Engineer: The binder, an antibody Fv, covers a mostly helical surface of a Roseobacter DUF2218 domain-containing protein, where histidines and phenylalanines lie among charged side chains.

The target sequence is: MDMSKLTGTFATPFAAKYMTQLCKHWAHKGAAEWTDTAGSVTLPFGHLSFQATEDRLMATVTLAEGSDATTAKEVMDSHLQRFAFREGFEQMQWADTG

The starting heavy chain (HC) and light chain (LC) are: VH: QVQLVQSGAEVKKPGASVKVSCKAFGYTFTRYSIHWVRQAPGQGLEWVGWIYPLIGDTNYAQKFQGRVTMTRDTSISTAYMELSRLRSDDTAVYYCARDNKYSNGMEIWGQGTMVTVSS VL: DIQMTQSPSSVSASVGDRVTIACRASESVDEQLNWYQQRPGKAPQLLIYAADSLQSGVPSRFSGSGSGTDFTLTINSLQPEDFATYYCQQTDSSPYTFGGGTKLEIK

Folding the sequences together gives this model.
């Protein structure tokens, strides 16, 4: 089965910091793994894959069967808002790739 | 107005379970996490865990893992905390609290629910 | 678990005084540090989030500072309604631990 994919980007010099914060937030029960530049998280709506560069955070969501893309975007955006509020973050730049 | 209203006081015997409810008013229930915090008589605050109502994701403090279950019913904007195998040192006021939209600070608190565990 | 140590455990002060309360984390929590006020018989109320951000509706006499492991809550020009217990809390990593509290008594 092809699973739908969403890609979100956020231009920021703090990409690795935010990625680590998101992964630590979801690290309970061993659901997350990360390095200095990459991370992954498994959630009920799908699998999140992160890439952090010097100037951007990229998130790829592979939706689980039957899951809603709007829900996945809201989860990502709302949790990033908590860590990136000093930069005035509201939402990632989302693109559907699947 | 934004508020959280909790269920009433409970008296339980050791070994029983308690389920405390927390009904949300005045905001979009699914957009914020609900935390549970307890305070034993004369003692400080102790974090129990959180639930994110949109997807039902939970995180529990290790000391409660296996005894606490946090759930929600989004159709009635209500979060629940159930604590099982109660013992006397679970006697406390249990609070629910909603975090800040742009932080993990617990901005809105319920009135608290006293749970007394005694024989 | 990250341990949060508050000092002093209690303080007595007069109306108009400046009071400072310290909070130390056992490891860095960056700026993920909150302060709460709890009046007797009441639920806690958020004063400061993210170390130094004043919560809406909180008087400007309250301020927070610090990052990493060392944090301070300051109350300028203490008022009678500031009689309460104050707690710090880190939210960098689970469990989101609280400090032991500082009881402020108004003379």
């Amino acid at each position: 089965m092809d699973m739908s994919k969403l890609t979100g980007t956020f231009a920021t010099p703090f990409a690795a910091k935010y990625m680590t914060q998101l992964c630590k937030h979801w690290a309970h029960k061993g659901a997350a793994e990360w390095t200095d530049t990459a991370g992954s998280v498994t959630l009920p709506f799908g699998h999140l894959s992160f890439q952090a560069t010097e100037d951007r955070l990229m998130a790829t969501v592979t939706l689980a069967e039957g899951s809603d893309a709007t829900t996945a975007k809201e989860v990502m955006d709302s949790h990033l808002q908590r860590f990136a509020f000093r930069e005035g973050f509201e939402q990632m730049q989302w693109a559907d790739t699947g | 107005q934004v508020q959280l209203v909790q269920s009433g006081a409970e008296v339980k015997k050791p070994g029983a379970s308690v389920k405390v409810s927390c009904k949300a008013f005045g905001y979009t229930f699914t957009r914020y996490s609900i935390h549970w915090v307890r305070q034993a008589p004369g003692q400080g605050l102790e974090w129990v865990g959180w639930i994110y109502p949109l997807i039902g994701d939970t995180n529990y403090a290790q000391k409660f893992q296996g005894r606490v279950t946090m759930t929600r019913d989004t159709s009635i904007s209500t979060a629940y905390m159930e604590l099982s195998r109660l013992r006397s040192d679970d006697t406390a006021v249990y609070y629910c609290a909603r975090d800040n939209k742009y932080s993990n600070g617990m901005e809105i608190w319920g009135q608290g629910t006293m749970v007394t565990v005694s024989s | 678990d990250i341990q949060m140590t508050q000092s002093p455990s209690s303080v007595s002060a007069s109306v108009g005084d400046r009071v400072t309360i310290a909070c130390r984390a056992s490891e860095s929590v960056d700026e993920q540090l909150n302060w709460y006020q709890q009046r007797p018989g009441k639920a806690p109320q958020l004063l400061i989030y993210a170390a130094d951000s004043l919560q809406s509706g909180v008087p400007s006499r309250f301020s927070g500072s610090g990052s990493g492991t060392d944090f301070t809550l300051t109350i300028n020009s203490l008022q009678p309604e500031d009689f309460a217990t104050y707690y710090c809390q880190q939210t960098d990593s689970s469990p989101y631990t609280f400090g032991g509290g500082t009881k402020l008594e108004i003379k």

Analyst: Every structure and binding change here comes from prediction, with nothing measured. Numbering runs sequentially along each chain. Binder residues carry HC or LC, and unlabelled residues are the target's. Each candidate is compared with the parent, the best design so far.

Engineer: HC Ile55, in CDR-H2, rests against the target's Phe45 and Val75. What does HC I55T do?

Analyst: It is predicted to destabilize the complex greatly. Threonine only grazes Val75, so it is probably too small and polar to cover this hydrophobic patch.

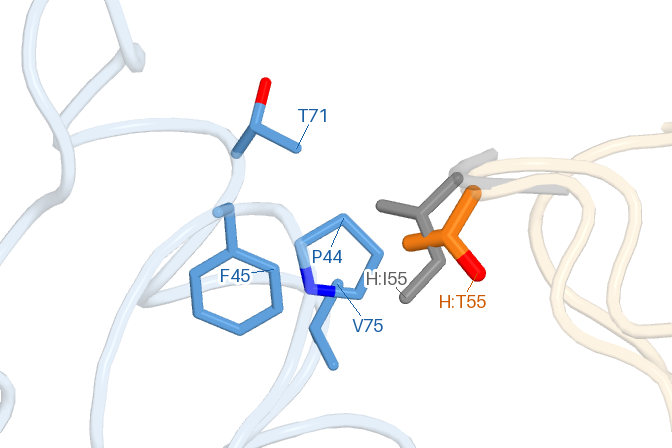
HC I55T is shown with target Pro44, Phe45, Thr71 and Val75, the old side chain in gray, the new in orange and target residues in blue. Only one of the repeated predictions is pictured each time, with dashes for its possible hydrogen bonds; the text counts only contacts that most of the models share.

Engineer: HC Ser33, in CDR-H1, hydrogen-bonds to Arg82. What about HC S33Y?

Analyst: The prediction is essentially unchanged, so the parent stays. Tyrosine hydrogen-bonds to His25 and His79 and lies against both and Arg82, yet these added contacts bring no evident benefit.

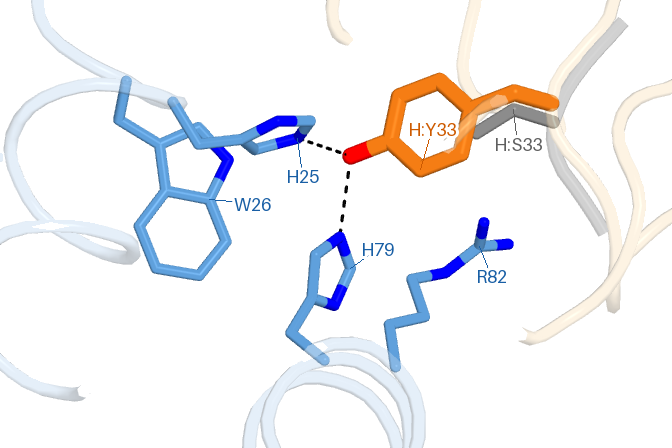
HC S33Y is shown with target His25, Trp26, His79 and Arg82.

Engineer: And HC I55K, replacing that same isoleucine on Phe45 and Val75?

Analyst: A large predicted loss. The binder adopts a different pose, in which lysine has no stable target contact. A charge likely suits this nonpolar patch poorly, so isoleucine stays.

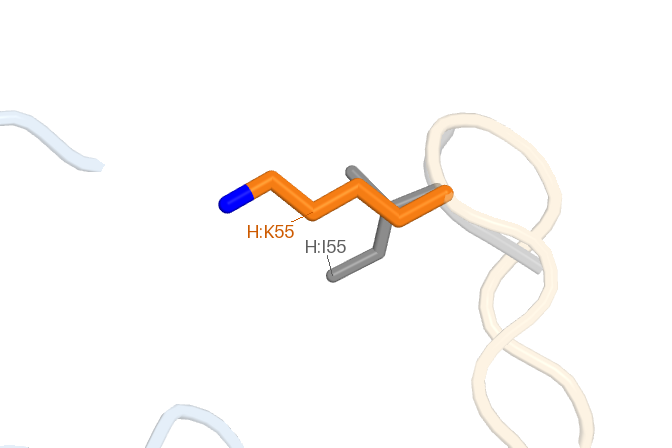
HC I55K is shown with the old binder laid onto the new pose.

Engineer: HC Asn59, in CDR-H2, sits against His28. How does HC N59H fare?

Analyst: It is predicted to destabilize the complex. Histidine touches Ala27 and His28 and hydrogen-bonds to the Ala27 backbone, so the contacts don't explain the loss.

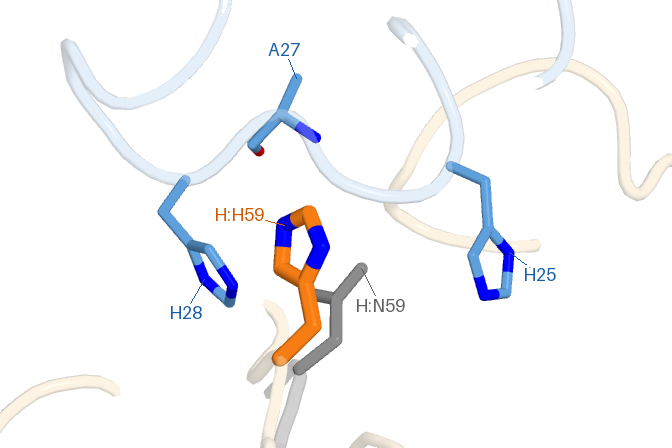
HC N59H is shown with target His25, Ala27 and His28.

Engineer: LC Ala50, in CDR-L2, touches Phe85 and makes a backbone hydrogen bond to Arg86. What follows from LC A50L?

Analyst: A predicted loss. Leucine still meets Phe85, but the bond to Arg86 disappears, perhaps because the extra bulk holds the backbone away.

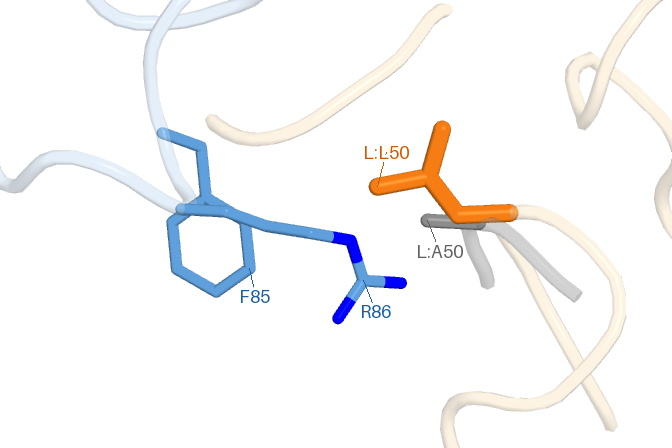
LC A50L is shown with target Phe85 and Arg86.

Engineer: HC Tyr102, in CDR-H3, also leans on Phe85. What does HC Y102N do?

Analyst: It is predicted to stabilize the complex, and this candidate becomes the parent. Asparagine keeps the Phe85 contact. A smaller residue may fit more easily, though the contacts alone don't show why.

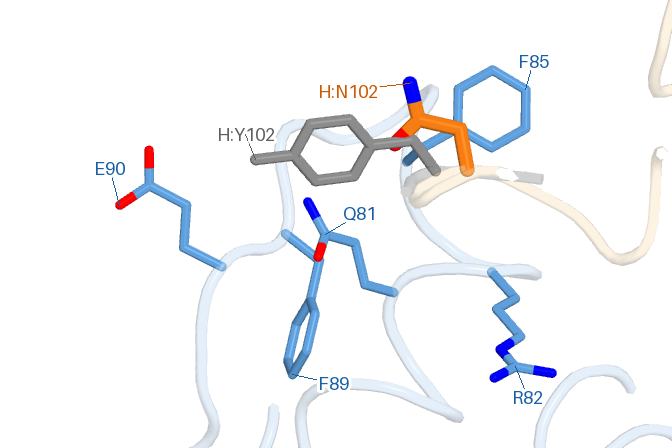
HC Y102N is shown with target Gln81, Arg82, Phe85, Phe89 and Glu90.

Engineer: In the same loop, HC Asn104 hydrogen-bonds to Arg82. What about HC N104F?

Analyst: That brings a predicted gain and is carried forward. The ring nestles among His25, His79, Arg82 and Phe83, while HC Asn100 gains a backbone hydrogen bond to Arg82. Filling this largely aromatic pocket seems to outweigh the old polar contact.

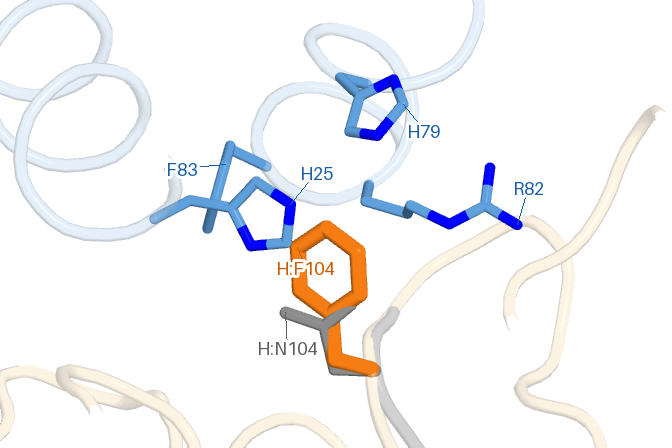
HC N104F is shown with target His25, His79, Arg82 and Phe83.

Engineer: In CDR-H1, HC Arg31 forms a salt bridge with Glu74 and HC Tyr32 grazes Arg82, while HC Thr58 in CDR-H2 brushes His28. What if HC R31K, Y32F and T58I come together?

Analyst: Predicted stability holds level, and the parent stays. Lysine preserves the salt bridge and the other two remain marginal contacts, which probably explains it.

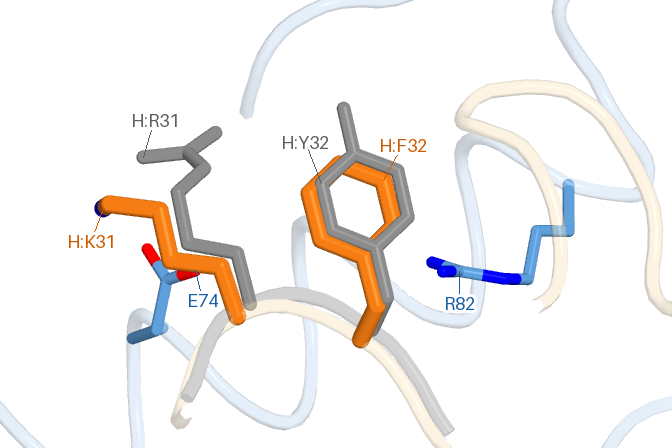
HC R31K and Y32F are shown with target Glu74 and Arg82.

Engineer: HC Asp57 in CDR-H2 hydrogen-bonds to His28, LC Ser53 in CDR-L2 does so to Arg86, and LC Asp92 in CDR-L3 forms a salt bridge with Lys24. How about HC D57M with LC S53Y and D92R?

Analyst: Together they give a large predicted loss. Methionine lies against Trp26 and Leu43, tyrosine against Phe85 and Arg86, and arginine puts a positive charge beside Lys24. CDR-L1 gains contacts with Lys17 and Gln21, but HC Asn59 leaves His28 and HC Asn100 loses its Arg82 bond. Charge repulsion is a plausible cause, although no edit is isolated.

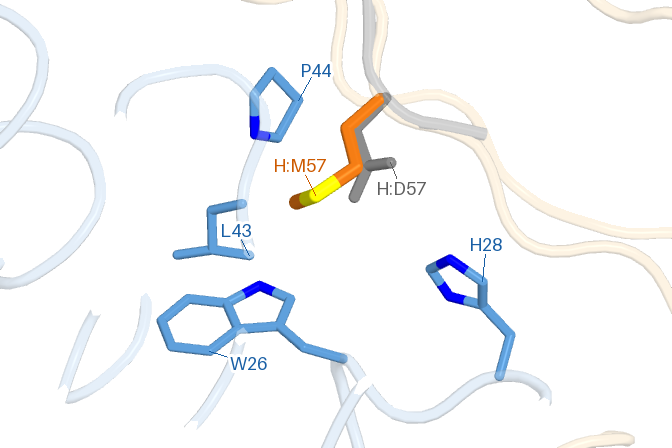
HC D57M is shown with target Trp26, His28, Leu43 and Pro44.

Engineer: HC Ser103, in CDR-H3, just skims Arg82. What comes of HC S103Y?

Analyst: The edit is predicted to destabilize the complex. Tyrosine reaches Phe83 and Phe85, its backbone bonds to that of Arg82, and LC Gln32 bonds to Gln21. However, HC Phe104 loses His79, HC Ile55 loses Pro44, and HC Asp57 loses its His28 bond. The bulk may shift the binder off existing contacts.

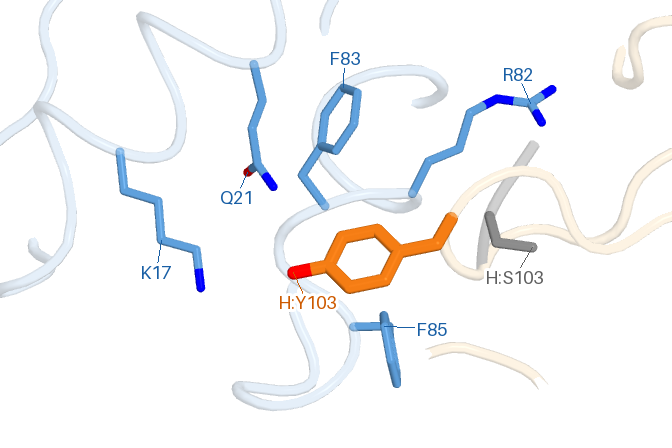
HC S103Y is shown with target Lys17, Gln21, Arg82, Phe83 and Phe85.

Engineer: HC Phe104 sits among His25, His79, Arg82 and Phe83. What does HC F104P do?

Analyst: The predicted loss is large. Proline scarcely reaches Arg82 and Phe83, and contacts made by HC Ile55, HC Asn100 and LC Gln32 go, despite a new salt bridge from HC Lys101 to Glu90. Proline likely leaves the pocket unfilled and may distort the loop.

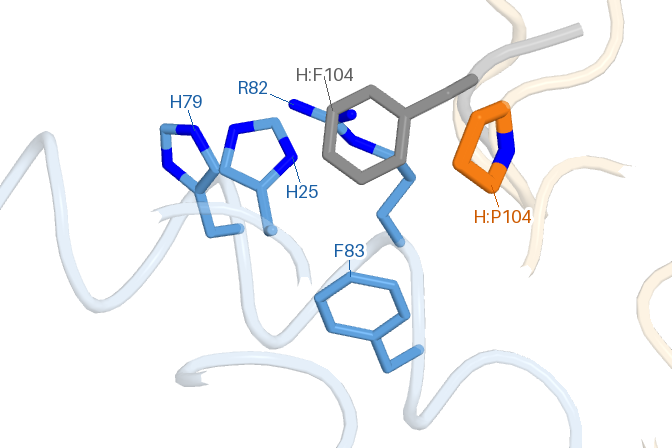
HC F104P is shown with target His25, His79, Arg82 and Phe83.

Engineer: What about HC T58I alone, where threonine brushes His28?

Analyst: It is neutral in the prediction and isn't kept. Isoleucine makes a backbone hydrogen bond to His28, as threonine does in the starting design, suggesting that the side chain matters little.

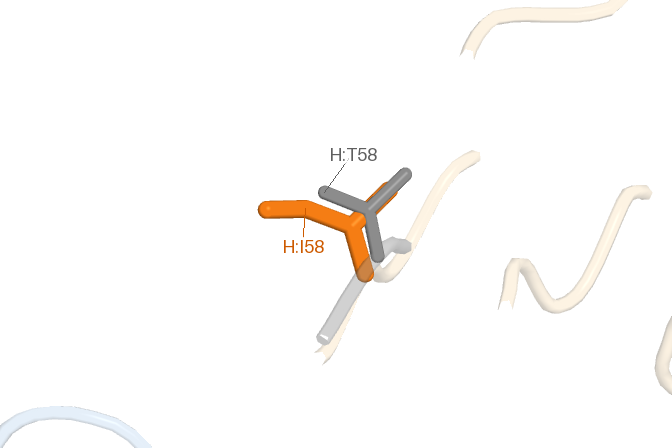
HC T58I is shown in close-up.

Engineer: HC Asn102 touches Phe85, HC Ser103 skims Arg82, and LC Asp52 in CDR-L2 forms a salt bridge with Arg86. How do HC N102F and S103T fare with LC D52N?

Analyst: They are predicted to destabilize the complex. Both new HC residues contact Phe85, and LC Asn52 only hydrogen-bonds to Arg86. LC Glu31 switches its salt bridge from Lys17 to Arg86, while HC Ile55 loses Pro44 and HC Asp57 its His28 bond. The missing charge or the added loop bulk could be responsible.

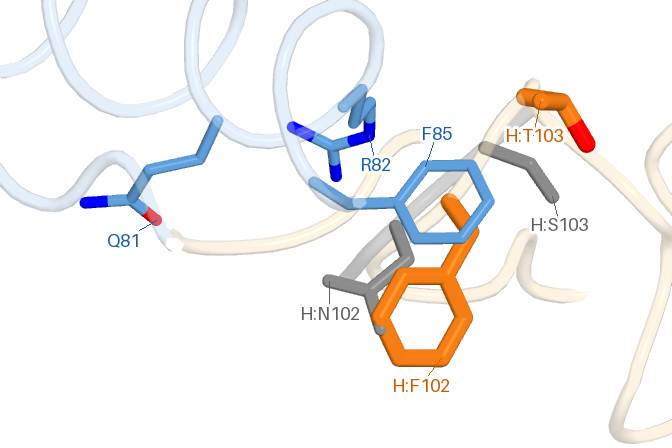
HC N102F and S103T are shown with target Gln81, Arg82 and Phe85.

Engineer: LC Tyr96, in CDR-L3, hydrogen-bonds to His25. What if LC Y96F joins HC S103A, beside Arg82, and HC F104H, in the aromatic pocket?

Analyst: A large predicted loss results. The binder can't be placed reliably, so its new contacts are unknown. A more polar pocket residue and the missing tyrosine hydroxyl are both possible causes.

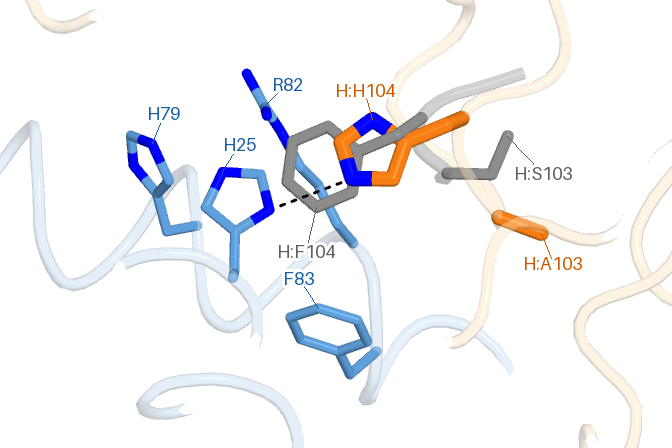
HC F104H and S103A are shown with target His25, His79, Arg82 and Phe83.

Engineer: HC Tyr32 grazes Arg82, HC Gly56 in CDR-H2 has no consistent target contact, and HC Asn100 in CDR-H3 bonds to Arg82 through its backbone. What about HC Y32F, G56N and N100H?

Analyst: The combination is predicted to stabilize the complex and becomes the parent. Contacts at the edited positions are unchanged, and HC Tyr52 loses a hydrogen bond to Ser78. That leaves the gain unexplained, and no single edit can take credit.

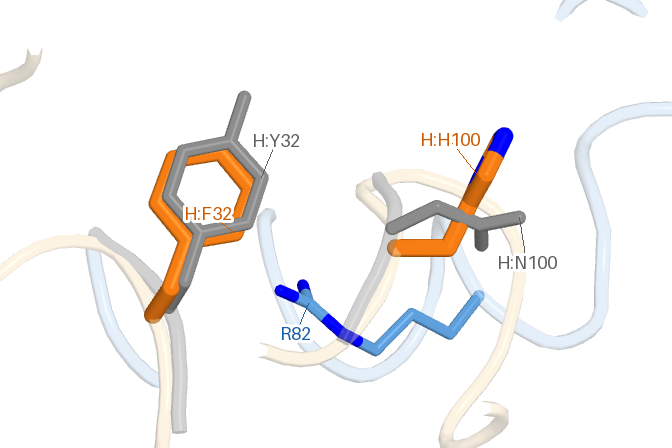
HC N100H and Y32F are shown with target Arg82.

Engineer: HC Phe32 now grazes Arg82. What does HC F32Q do?

Analyst: Little changes in predicted stability, so phenylalanine stays. Glutamine touches Arg82 just as lightly, which suggests a tolerant position.

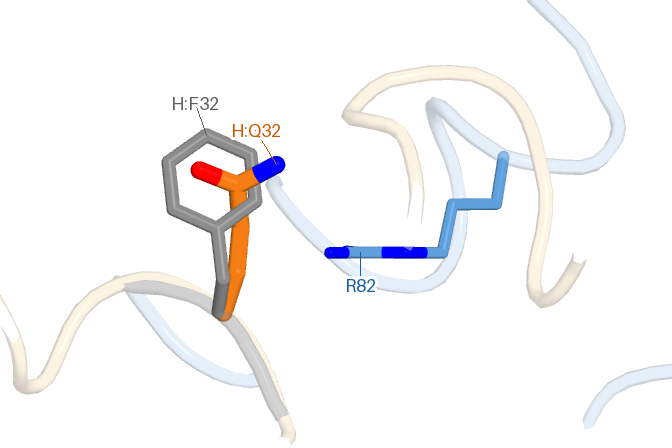
HC F32Q is shown with target Arg82.

Engineer: HC Tyr52 in CDR-H2 rests on Val75 and His79, HC Lys101 in CDR-H3 brushes Ser78, Gln81 and Arg82, and LC Tyr96 bonds to His25. How about HC Y52S and K101T with LC Y96T?

Analyst: That is a predicted loss. The pose changes, leaving HC Ser52 skimming Phe14, HC Thr101 brushing Ala16 and Lys17, and LC Thr96 without a stable partner. Removing both tyrosines may cost the binder its usual footing, though the edits can't be separated.

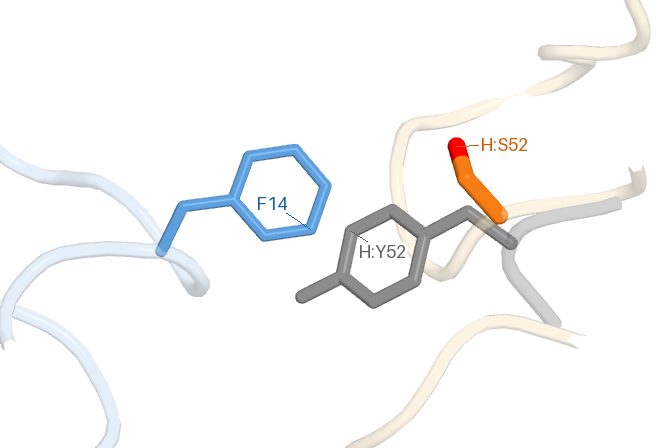
HC Y52S is shown with target Phe14, the old binder laid onto the new pose.

Engineer: Which design comes out best overall?

Analyst: The one carrying HC Y32F, G56N, N100H, Y102N and N104F, with the LC unchanged. It shows a large predicted gain over the start and a confidently modelled interface.

Its sequences are: VH: QVQLVQSGAEVKKPGASVKVSCKAFGYTFTRFSIHWVRQAPGQGLEWVGWIYPLINDTNYAQKFQGRVTMTRDTSISTAYMELSRLRSDDTAVYYCARDHKNSFGMEIWGQGTMVTVSS VL: DIQMTQSPSSVSASVGDRVTIACRASESVDEQLNWYQQRPGKAPQLLIYAADSLQSGVPSRFSGSGSGTDFTLTINSLQPEDFATYYCQQTDSSPYTFGGGTKLEIK

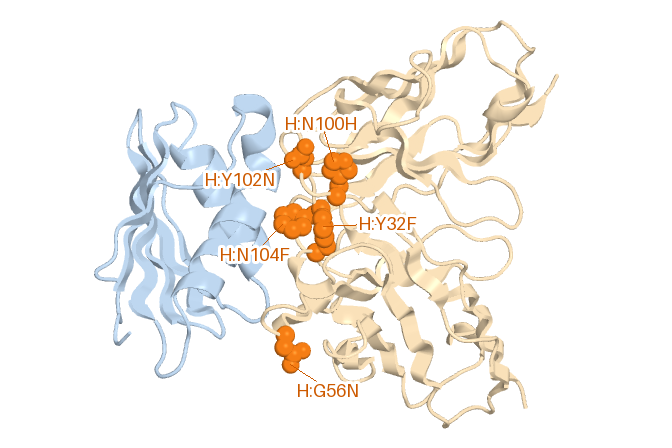
The whole final complex is shown with the target pale blue, the binder pale orange and side chains that differ from the start as orange spheres.

Engineer: So what does this target want from a binder?

Analyst: The predictions favor hydrophobic anchors: isoleucine at HC 55 against Pro44, Phe45 and Val75, and phenylalanine at HC 104 among His25, His79, Arg82 and Phe83. Near Phe85 they favor compact residues, namely HC Asn102, HC Ser103 and LC Ala50.

Around these, the modelled interface pairs HC Asp99 with Arg82, LC Glu31 with Lys17, LC Asp52 with Arg86, LC Asp92 with Lys24 and HC Arg31 with Glu74. HC Tyr52 covers Val75 and His79, and LC Tyr96 bonds to His25. None of these supporting residues is edited alone, so their individual worth is less certain. HC 32 and HC 58 appear tolerant.

The predictions argue against polar or charged replacements at HC 55, proline at HC 104, histidine at HC 59, extra bulk near Phe85 and, more tentatively, positive charge facing Lys24. They favor preserving the anchors' fit over simply adding contacts.